# Fitting a minibinder to an insect RH1 domain-containing protein

A helical surface that mixes greasy and charged side chains sets a binder two chemical tasks. It has to shield the hydrocarbon from water while leaving the nearby charges either solvated or paired. This site, on an RH1 domain-containing protein from Endopterygota, posed both.

Target sequence: MPRINYSPYIEKMEETISDLVGEVTVVDVYDIASDIGKECEKIIDQYGADAVTSLMPKVINALELLENLATKNERENTQLHEMQAKISQLENDKLEKAEYRQKFEKELETIEEQWRSETKELVALVSRLQEENRRLLKEQSPNHTYVPIAPTTDNDMLQRLKDSVEKQRDEIRLKEKLLQEKNLDVDNVR

Starting minibinder, 63 residues: SEEERARRREARREAREALEEAESSSGSGSSSSEEALLAYLSAMFYTFLPEEDAESFVRAFLR

The predicted pose of the binder on its target:
């Protein structure tokens, strides 16, 4: 495949700088027309109007062409400026989205670590309860006196852990919904 | 302004049409042809120059 040594961003930047330097504006065209008019007055005053009669239509055509080219160039420069402003806006939006994604990822890591810590606590609690249950069943020989220690403390701990897991699930669902809304907003900007 | 530029383009088109009509109808007369050319040049320079400069040019041309 033939390779084009054509880099559009580098050449576009160089063309933009070159186009801005030394460009003829519509105001410059009217300044040129004024200077030509004044010189034509001097020639008419010294040599009569016949000296410039055949020249002036040609000068007018040249001025009109120059005005058209200057107008076209001004319109192109305006479009380039608007495109550059749009590119800058889109780059800023991209940076803001990247920062939001990074913050969201850090929040998810924090929630995951909290969930791991709480899960380890749950596993340890379950292990202790299982071991204590096993000991109590072994010591439930005919000579063992039952002491009714309320198991409600363990149920209260389990209920608090269930509530915490449900709270974390709700937080994850809310953040997933917000992420989906942000992604739809980006897609709709086009 | 784009409205102002559009008016200038229209004025220039009208000036060309008027000159072409005058040259076509008069044929050859030097006095009538010079008047048509002066009107054309005056109309065109009024679209390029500030009013006072255009008036000065026209006065010089009529001398």
């Amino acid at each position: 495949m033939p390779r084009i040594n054509y880099s559009p961003y580098i050449e576009k930047m160089e063309e933009t700088i070159s186009d801005l330097v030394g460009e003829v504006t519509v105001v410059d065209v009217y300044d040129i027309a004024s200077d030509i008019g004044k010189e034509c007055e001097k020639i008419i005053d010294q040599y009569g109007a016949d000296a410039v009669t055949s020249l002036m239509p040609k000068v007018i055509n040249a001025l009109e062409l120059l005005e058209n080219l200057a107008t076209k160039n001004e319109r192109e420069n305006t479009q380039l400026h608007e495109m550059q402003a749009k590119i800058s806006q889109l780059e800023n939006d991209k940076l803001e989205k990247a920062e939001y994604r990074q913050k969201f990822e850090k929040e998810l890591e924090t929630i995951e670590e909290q969930w791991r810590s709480e899960t380890k606590e749950l596993v340890a609690l379950v292990s202790r309860l299982q071991e204590e249950n096993r000991r109590l069943l072994k010591e439930q020989s005919p000579n063992h006196t039952y002491v009714p220690i309320a198991p409600t403390t363990d149920n209260d701990m389990l209920q608090r852990l269930k509530d915490s897991v449900e709270k974390q699930r709700d937080e994850i669902r809310l953040k997933e919904k917000l992420l989906q809304e942000k992604n739809l907003d980006v897609d709709n900007v086009r | 302004s784009e409205e102002e530029r559009a008016r200038r383009r229209e004025a220039r088109r009208e000036a060309r049409e008027a000159l072409e009509e005058a040259e076509s109808s008069s044929g050859s007369g030097s006095s009538s042809s010079e008047e048509a050319l002066l009107a054309y040049l005056s109309a065109m320079f009024y679209t390029f120059l500030p009013e006072e400069d255009a008036e000065s040019f026209v006065r010089a041309f009529l001398r």

The binder began with three helices. Arginines on the first faced the target's Glu64, Glu67 and Glu74. Hydrophobic residues on the second covered the region around the target's Met56, Ile60 and Leu63, and the third lay by its Glu41 and Ile44.

All structures and outcomes here came from computer prediction, with nothing measured in an assay. A script chose the mutations, all in the binder, and each design was built on and compared with the running best.

## 1. Glu2Ala

Glu2, at the beginning of the first helix, had no lasting contact with the target. Predicted affinity was essentially unchanged with alanine, and the starting design remained the running best. Ala2 made no contact either, so the interface probably had little use for this side chain.

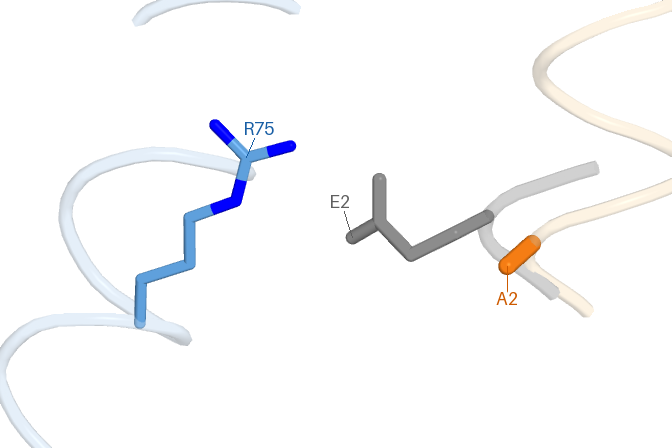
Glu2Ala near the target's Arg75, with the old side chain in gray, the new one in orange and target residues in blue. In every panel, a dashed line is a polar contact in that particular model; the description keeps to bonds found in a majority of the models.

## 2. Ser42Ala and Asp53Glu

Ser42, in the second helix, had no regular partner on the target. Asp53, early in the third, only grazed the target's Ser34, Lys38 and Glu41. Predicted affinity was higher, and this design became the running best.

Glu53, one methylene longer than aspartate, formed a hydrogen bond to the target's Ser34. Ala42 made no contact, but binder Phe45 gained the target's Ile36, Gly37 and Leu63, while binder Leu49 lost Ala33. Glutamate's reach or alanine's preference for helices may have helped; the pairing left the credit undivided.

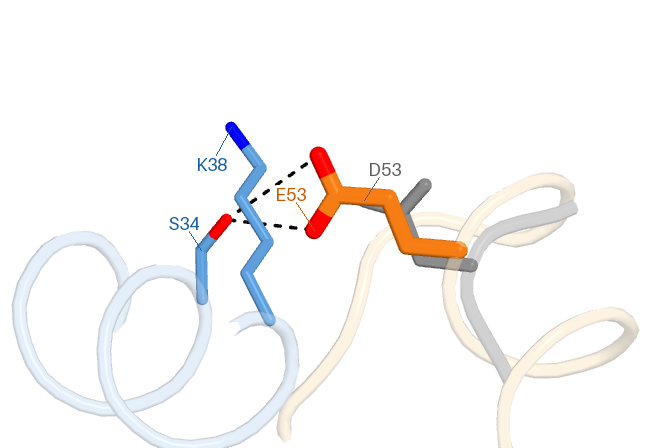
Asp53Glu beside the target's Ser34 and Lys38.

## 3. Arg5Val and Phe45Lys

In the first helix, Arg5 rested against the target's Val26 and formed a salt bridge with Glu74. In the second, Phe45 sat among the target's Ile36, Gly37, Met56 and Leu63. Predicted affinity fell sharply, and the pair was discarded.

The binder could no longer be placed reliably. Putting a charged lysine into a hydrophobic patch was the likelier cause, though this design alone could not separate the mutations.

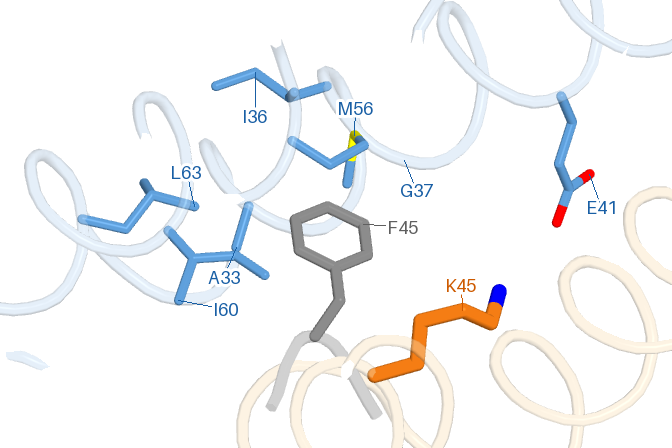
Phe45Lys among target residues including Ile36, Gly37, Met56, Ile60 and Leu63.

## 4. Glu53Met

Methionine replaced the glutamate that hydrogen-bonded to the target's Ser34. The result was a much lower predicted affinity, so Glu53 stayed. No dependable binding arrangement emerged to inspect. A long nonpolar side chain may have been ill-suited to the polar surroundings of the target's Ser34, Lys38 and Glu41.

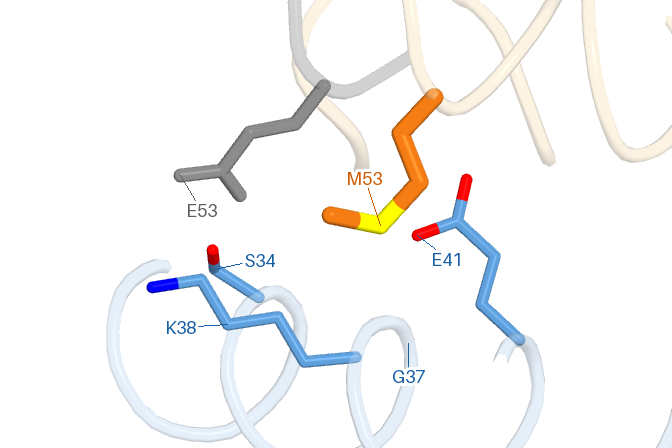
Glu53Met with the target's Ser34, Gly37, Lys38 and Glu41.

## 5. Arg5Val

This time Arg5, the partner of the target's Val26 and Glu74, was changed alone. Predicted affinity rose, and Val5 joined Ala42 and Glu53 in the running best.

Valine gave up the salt bridge but kept Val26 and also touched the target's Glu67. Binder Arg9 gained a salt bridge to Glu67 and a hydrogen bond to Asn68. Binder Arg12 settled against Glu64, although it and Arg8 lost hydrogen bonds to the target's Tyr30. A compact side chain may have let the helix seat its other arginines better. The result also pointed to Phe45Lys as the damaging mutation in design 3.

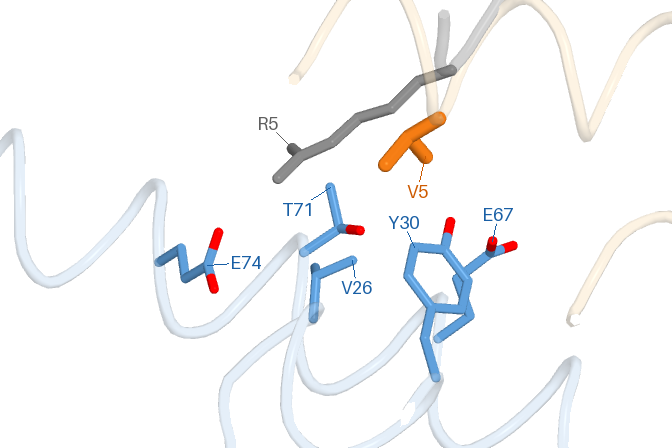
Arg5Val with the target's Val26, Tyr30, Glu67, Thr71 and Glu74.

## 6. Leu37Tyr

Leu37, in the second helix, made no consistent contact with the target. Tyrosine left predicted affinity about where it was and was not kept. The ring just brushed the target's Pro57, while binder Leu41 lost Met56, so the extra bulk apparently bought little.

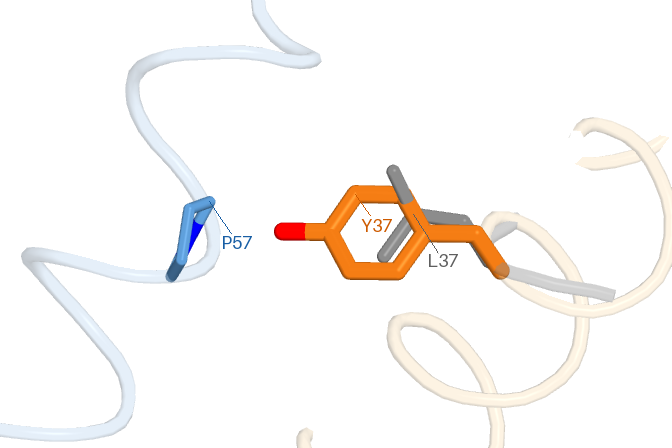
Leu37Tyr beside the target's Pro57.

## 7. Glu52Asp

Glu52 sat near the start of the third helix without engaging the target. Shortening it made no real difference to predicted affinity, and the running best stood. Asp52 preserved the charge and likewise found no partner.

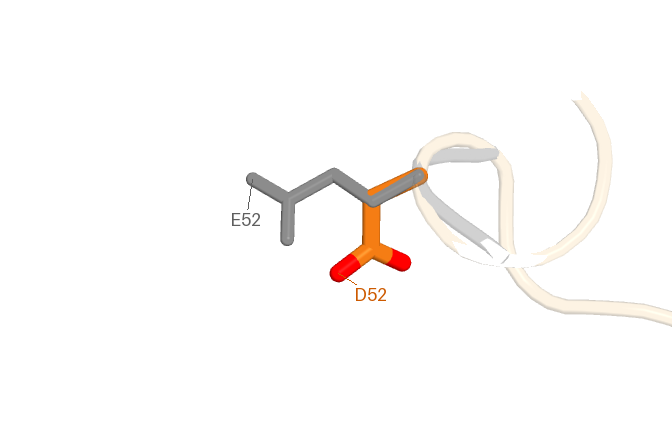
Glu52Asp, with no target residue close enough to draw.

## 8. Glu17Arg and Tyr40Met

Neither Glu17 in the first helix nor Tyr40 in the second had a stable contact with the target. Predicted affinity was far lower for this pair, which was dropped.

The new residues made no contacts either, yet binder Arg9 and Phe48 both lost the target's Glu67, and binder Leu49 lost Ala33. The effect seemed indirect, perhaps a change in how the binder's helices fitted together.

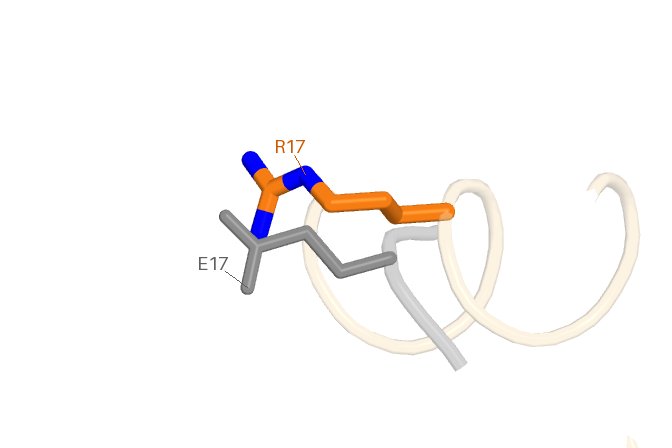
Glu17Arg, with no target residue within drawing range.

## 9. Glu20Arg and Ser33Arg

Binder Glu20 and Ser33, in the first and second helices, were both free of regular target contacts. Predicted affinity held level, and neither arginine was retained. Although the site carried several acidic groups, the added positive charges paired with none of them.

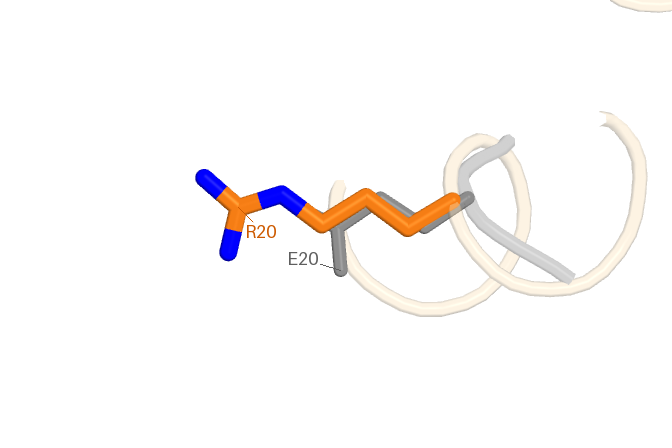
Glu20Arg, with no target residue near enough to show.

## 10. Arg12Lys

Arg12, in the first helix, lay against the target's Glu64 and formed a salt bridge with Glu67. With lysine, predicted affinity dropped steeply, so arginine stayed.

The complex no longer had a well-defined arrangement. Lysine kept the charge, but it is shorter and lacks the flat guanidinium group that donates hydrogen bonds in several directions. That geometry probably mattered for engaging both glutamates.

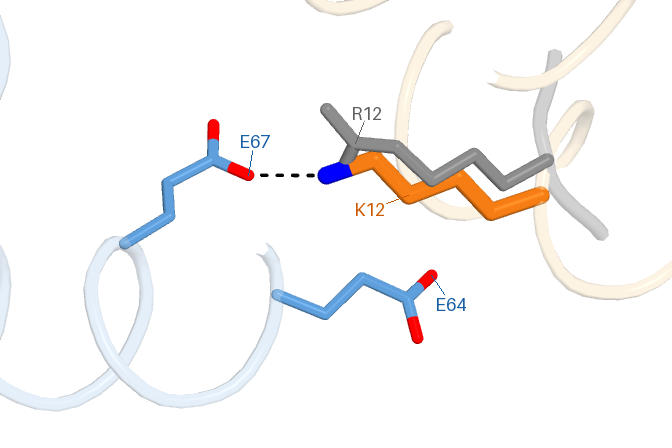
Arg12Lys with the target's Glu64 and Glu67.

## 11. Ser31Glu

Ser31, at the beginning of the second helix, had no steady partner on the target. The glutamate version was comparable in predicted affinity and was set aside. Glu31 also stayed clear of the target, presumably leaving its charge in water.

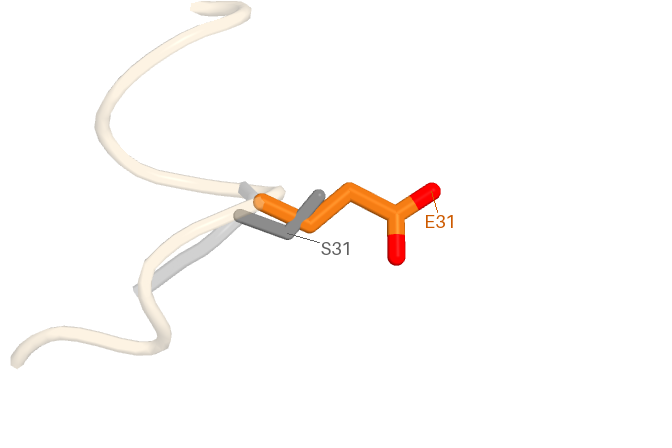
Ser31Glu, with no target residue close enough to draw.

## 12. Glu53Pro

Proline took the place of Glu53, the hydrogen-bond partner of the target's Ser34. Predicted affinity hardly moved, and the running best kept glutamate.

Pro53 lost that bond and only skimmed the target's Glu41, so the bond was evidently dispensable. Proline is often tolerated in the first turn of a helix, where its rigidity may have compensated.

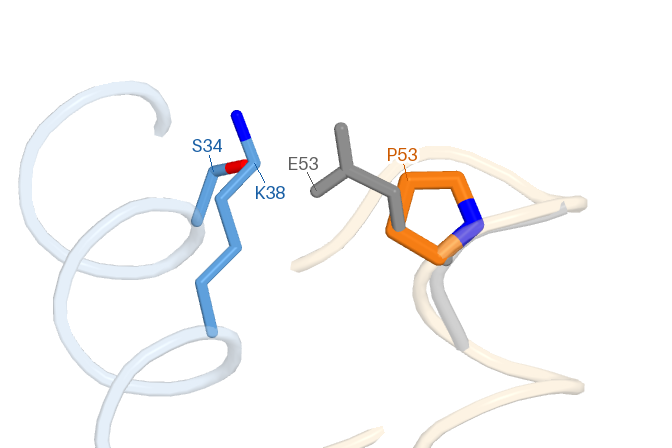
Glu53Pro near the target's Ser34 and Lys38.

## 13. Arg16Lys

Arg16, one helical turn beyond Arg12, formed a salt bridge with the target's Glu64. Lysine gave a similar predicted affinity and was not adopted. Lys16 preserved the bridge, suggesting that this position, unlike 12, could manage with either positive group.

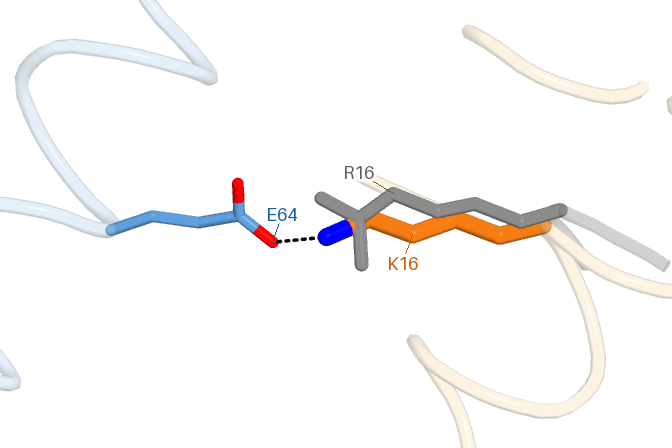
Arg16Lys with the target's Glu64.

## 14. Gly29Asp and Glu51Pro

Gly29 lay in the loop after the first helix and Glu51 at the start of the third, neither in sustained contact with the target. No appreciable change in predicted affinity followed, and the running best stood. Both replacements remained off the interface, at places where the backbone could plausibly accommodate them.

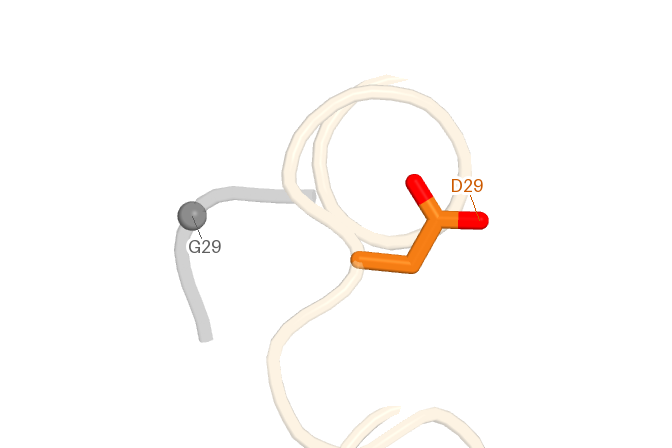
Gly29Asp, with the old binder overlaid on the new pose and no target residue near enough to draw.

## 15. Leu37Ser and Glu53Ala

Binder Leu37 had no regular target contact, while Glu53 hydrogen-bonded to the target's Ser34. Together the mutations made predicted affinity much lower, and both were discarded.

Ser37 made no contact, and Ala53 scarcely reached the target's Glu41. Binder Leu41 lost Met56 and Phe61 lost Ala49, though Leu38 gained the target's Thr53. Serine may have weakened the binder's own packing, or alanine may have lacked whatever compensation proline offered. Neither was tried alone.

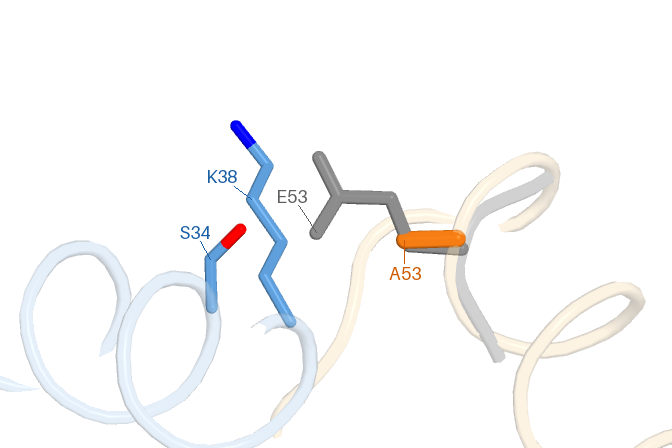
Glu53Ala near the target's Ser34 and Lys38.

## 16. Glu17Arg and Ser32Ala

Glu17Arg returned, now with a mutation early in the second helix; neither original residue engaged the target. Predicted affinity matched the running best, which stayed in place.

Arg17 and Ala32 made no contacts. With Arg17 tolerated here, Tyr40Met became the likelier cause of the loss in design 8, perhaps because the tyrosine supported the binder's fold.

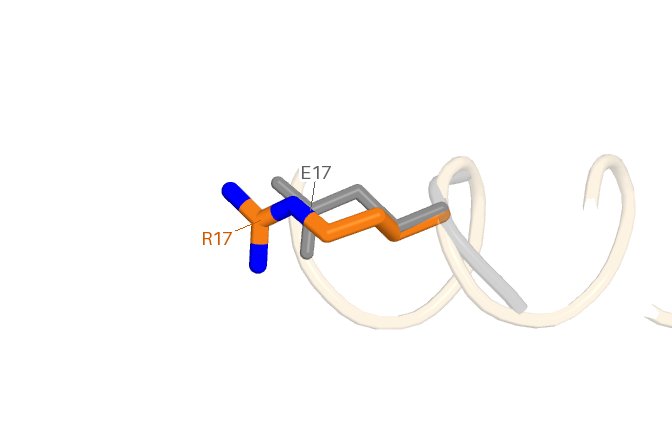
Glu17Arg, with no target residue close enough to show.

## 17. Glu53Ile

Glu53, with its hydrogen bond to the target's Ser34, was exchanged for a branched hydrocarbon. A large fall in predicted affinity ruled out keeping it.

Ile53 pressed against the target's Gly37, Lys38 and Glu41. Elsewhere, binder Val5 lost Glu67, Arg12 lost Glu64 and Leu41 lost Met56, while other contacts formed, including one between binder Phe48 and the target's Ile60. As with methionine, nonpolar bulk may have suited this charged spot poorly, here shifting the whole binder.

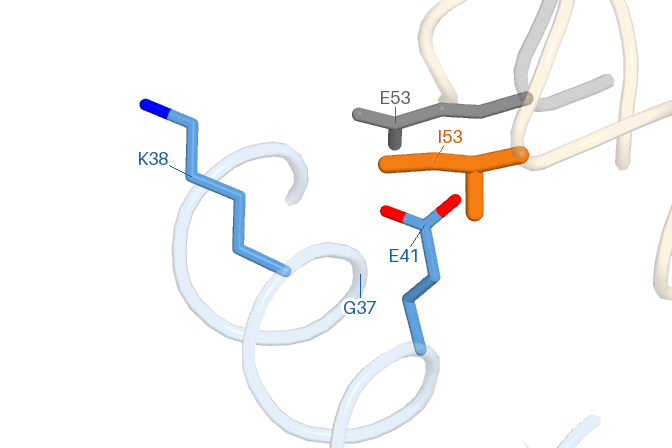
Glu53Ile with the target's Gly37, Lys38 and Glu41, and the old binder overlaid on the new pose.

## 18. Leu49Lys

Leu49, in the loop between the second and third helices, covered the target's Ala33 and Ser34. Predicted affinity was far lower with lysine, so leucine stayed.

Lys49 retained only Ser34. Binder Phe45 lost Ile60, Phe61 lost Ala49, and binder Glu34 came close to the like-charged Asp50 of the target. A charge at the edge of the hydrophobic patch probably loosened the neighboring packing.

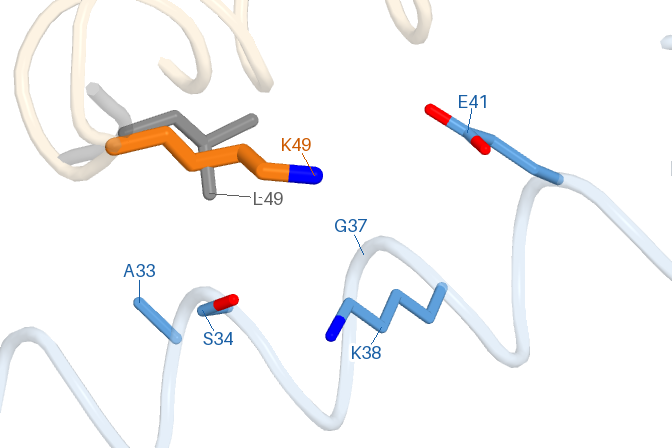
Leu49Lys with the target's Ala33, Ser34, Gly37, Lys38 and Glu41.

## What this target wants

The overall best was design 5, carrying Arg5Val, Ser42Ala and Asp53Glu. Its modelled interface was confident, and its predicted affinity was far higher than that of the starting design.

Final sequence: SEEEVARRREARREAREALEEAESSSGSGSSSSEEALLAYLAAMFYTFLPEEEAESFVRAFLR

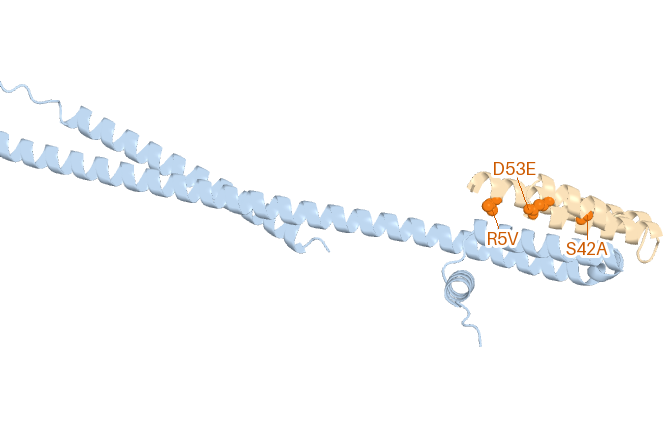
The final complex, with the target in pale blue, the binder in pale orange and side chains that differ from the start as orange spheres.

The predictions favored a hydrophobic center, with binder Phe45 against the target's Ile36, Gly37, Met56, Ile60 and Leu63, and binder Leu49 over Ala33. Binder Leu41, Met44, Phe48, Phe57 and Phe61 extended that surface, though they were never varied.

Along the first helix, they favored a compact valine at 5, facing the target's Val26, and positive side chains facing Glu64 and Glu67. Binder Arg9 supplied one salt bridge, position 12 preferred arginine to lysine, and position 16 accepted either. At binder position 53, glutamate or proline suited the polar edge.

The predictions argued against lysine at 12, 49 and probably 45, and against methionine or isoleucine at 53. Most mutations away from the interface changed little, but the losses in designs that replaced Tyr40 or shrank Leu37 suggested caution even with residues that do not touch the target.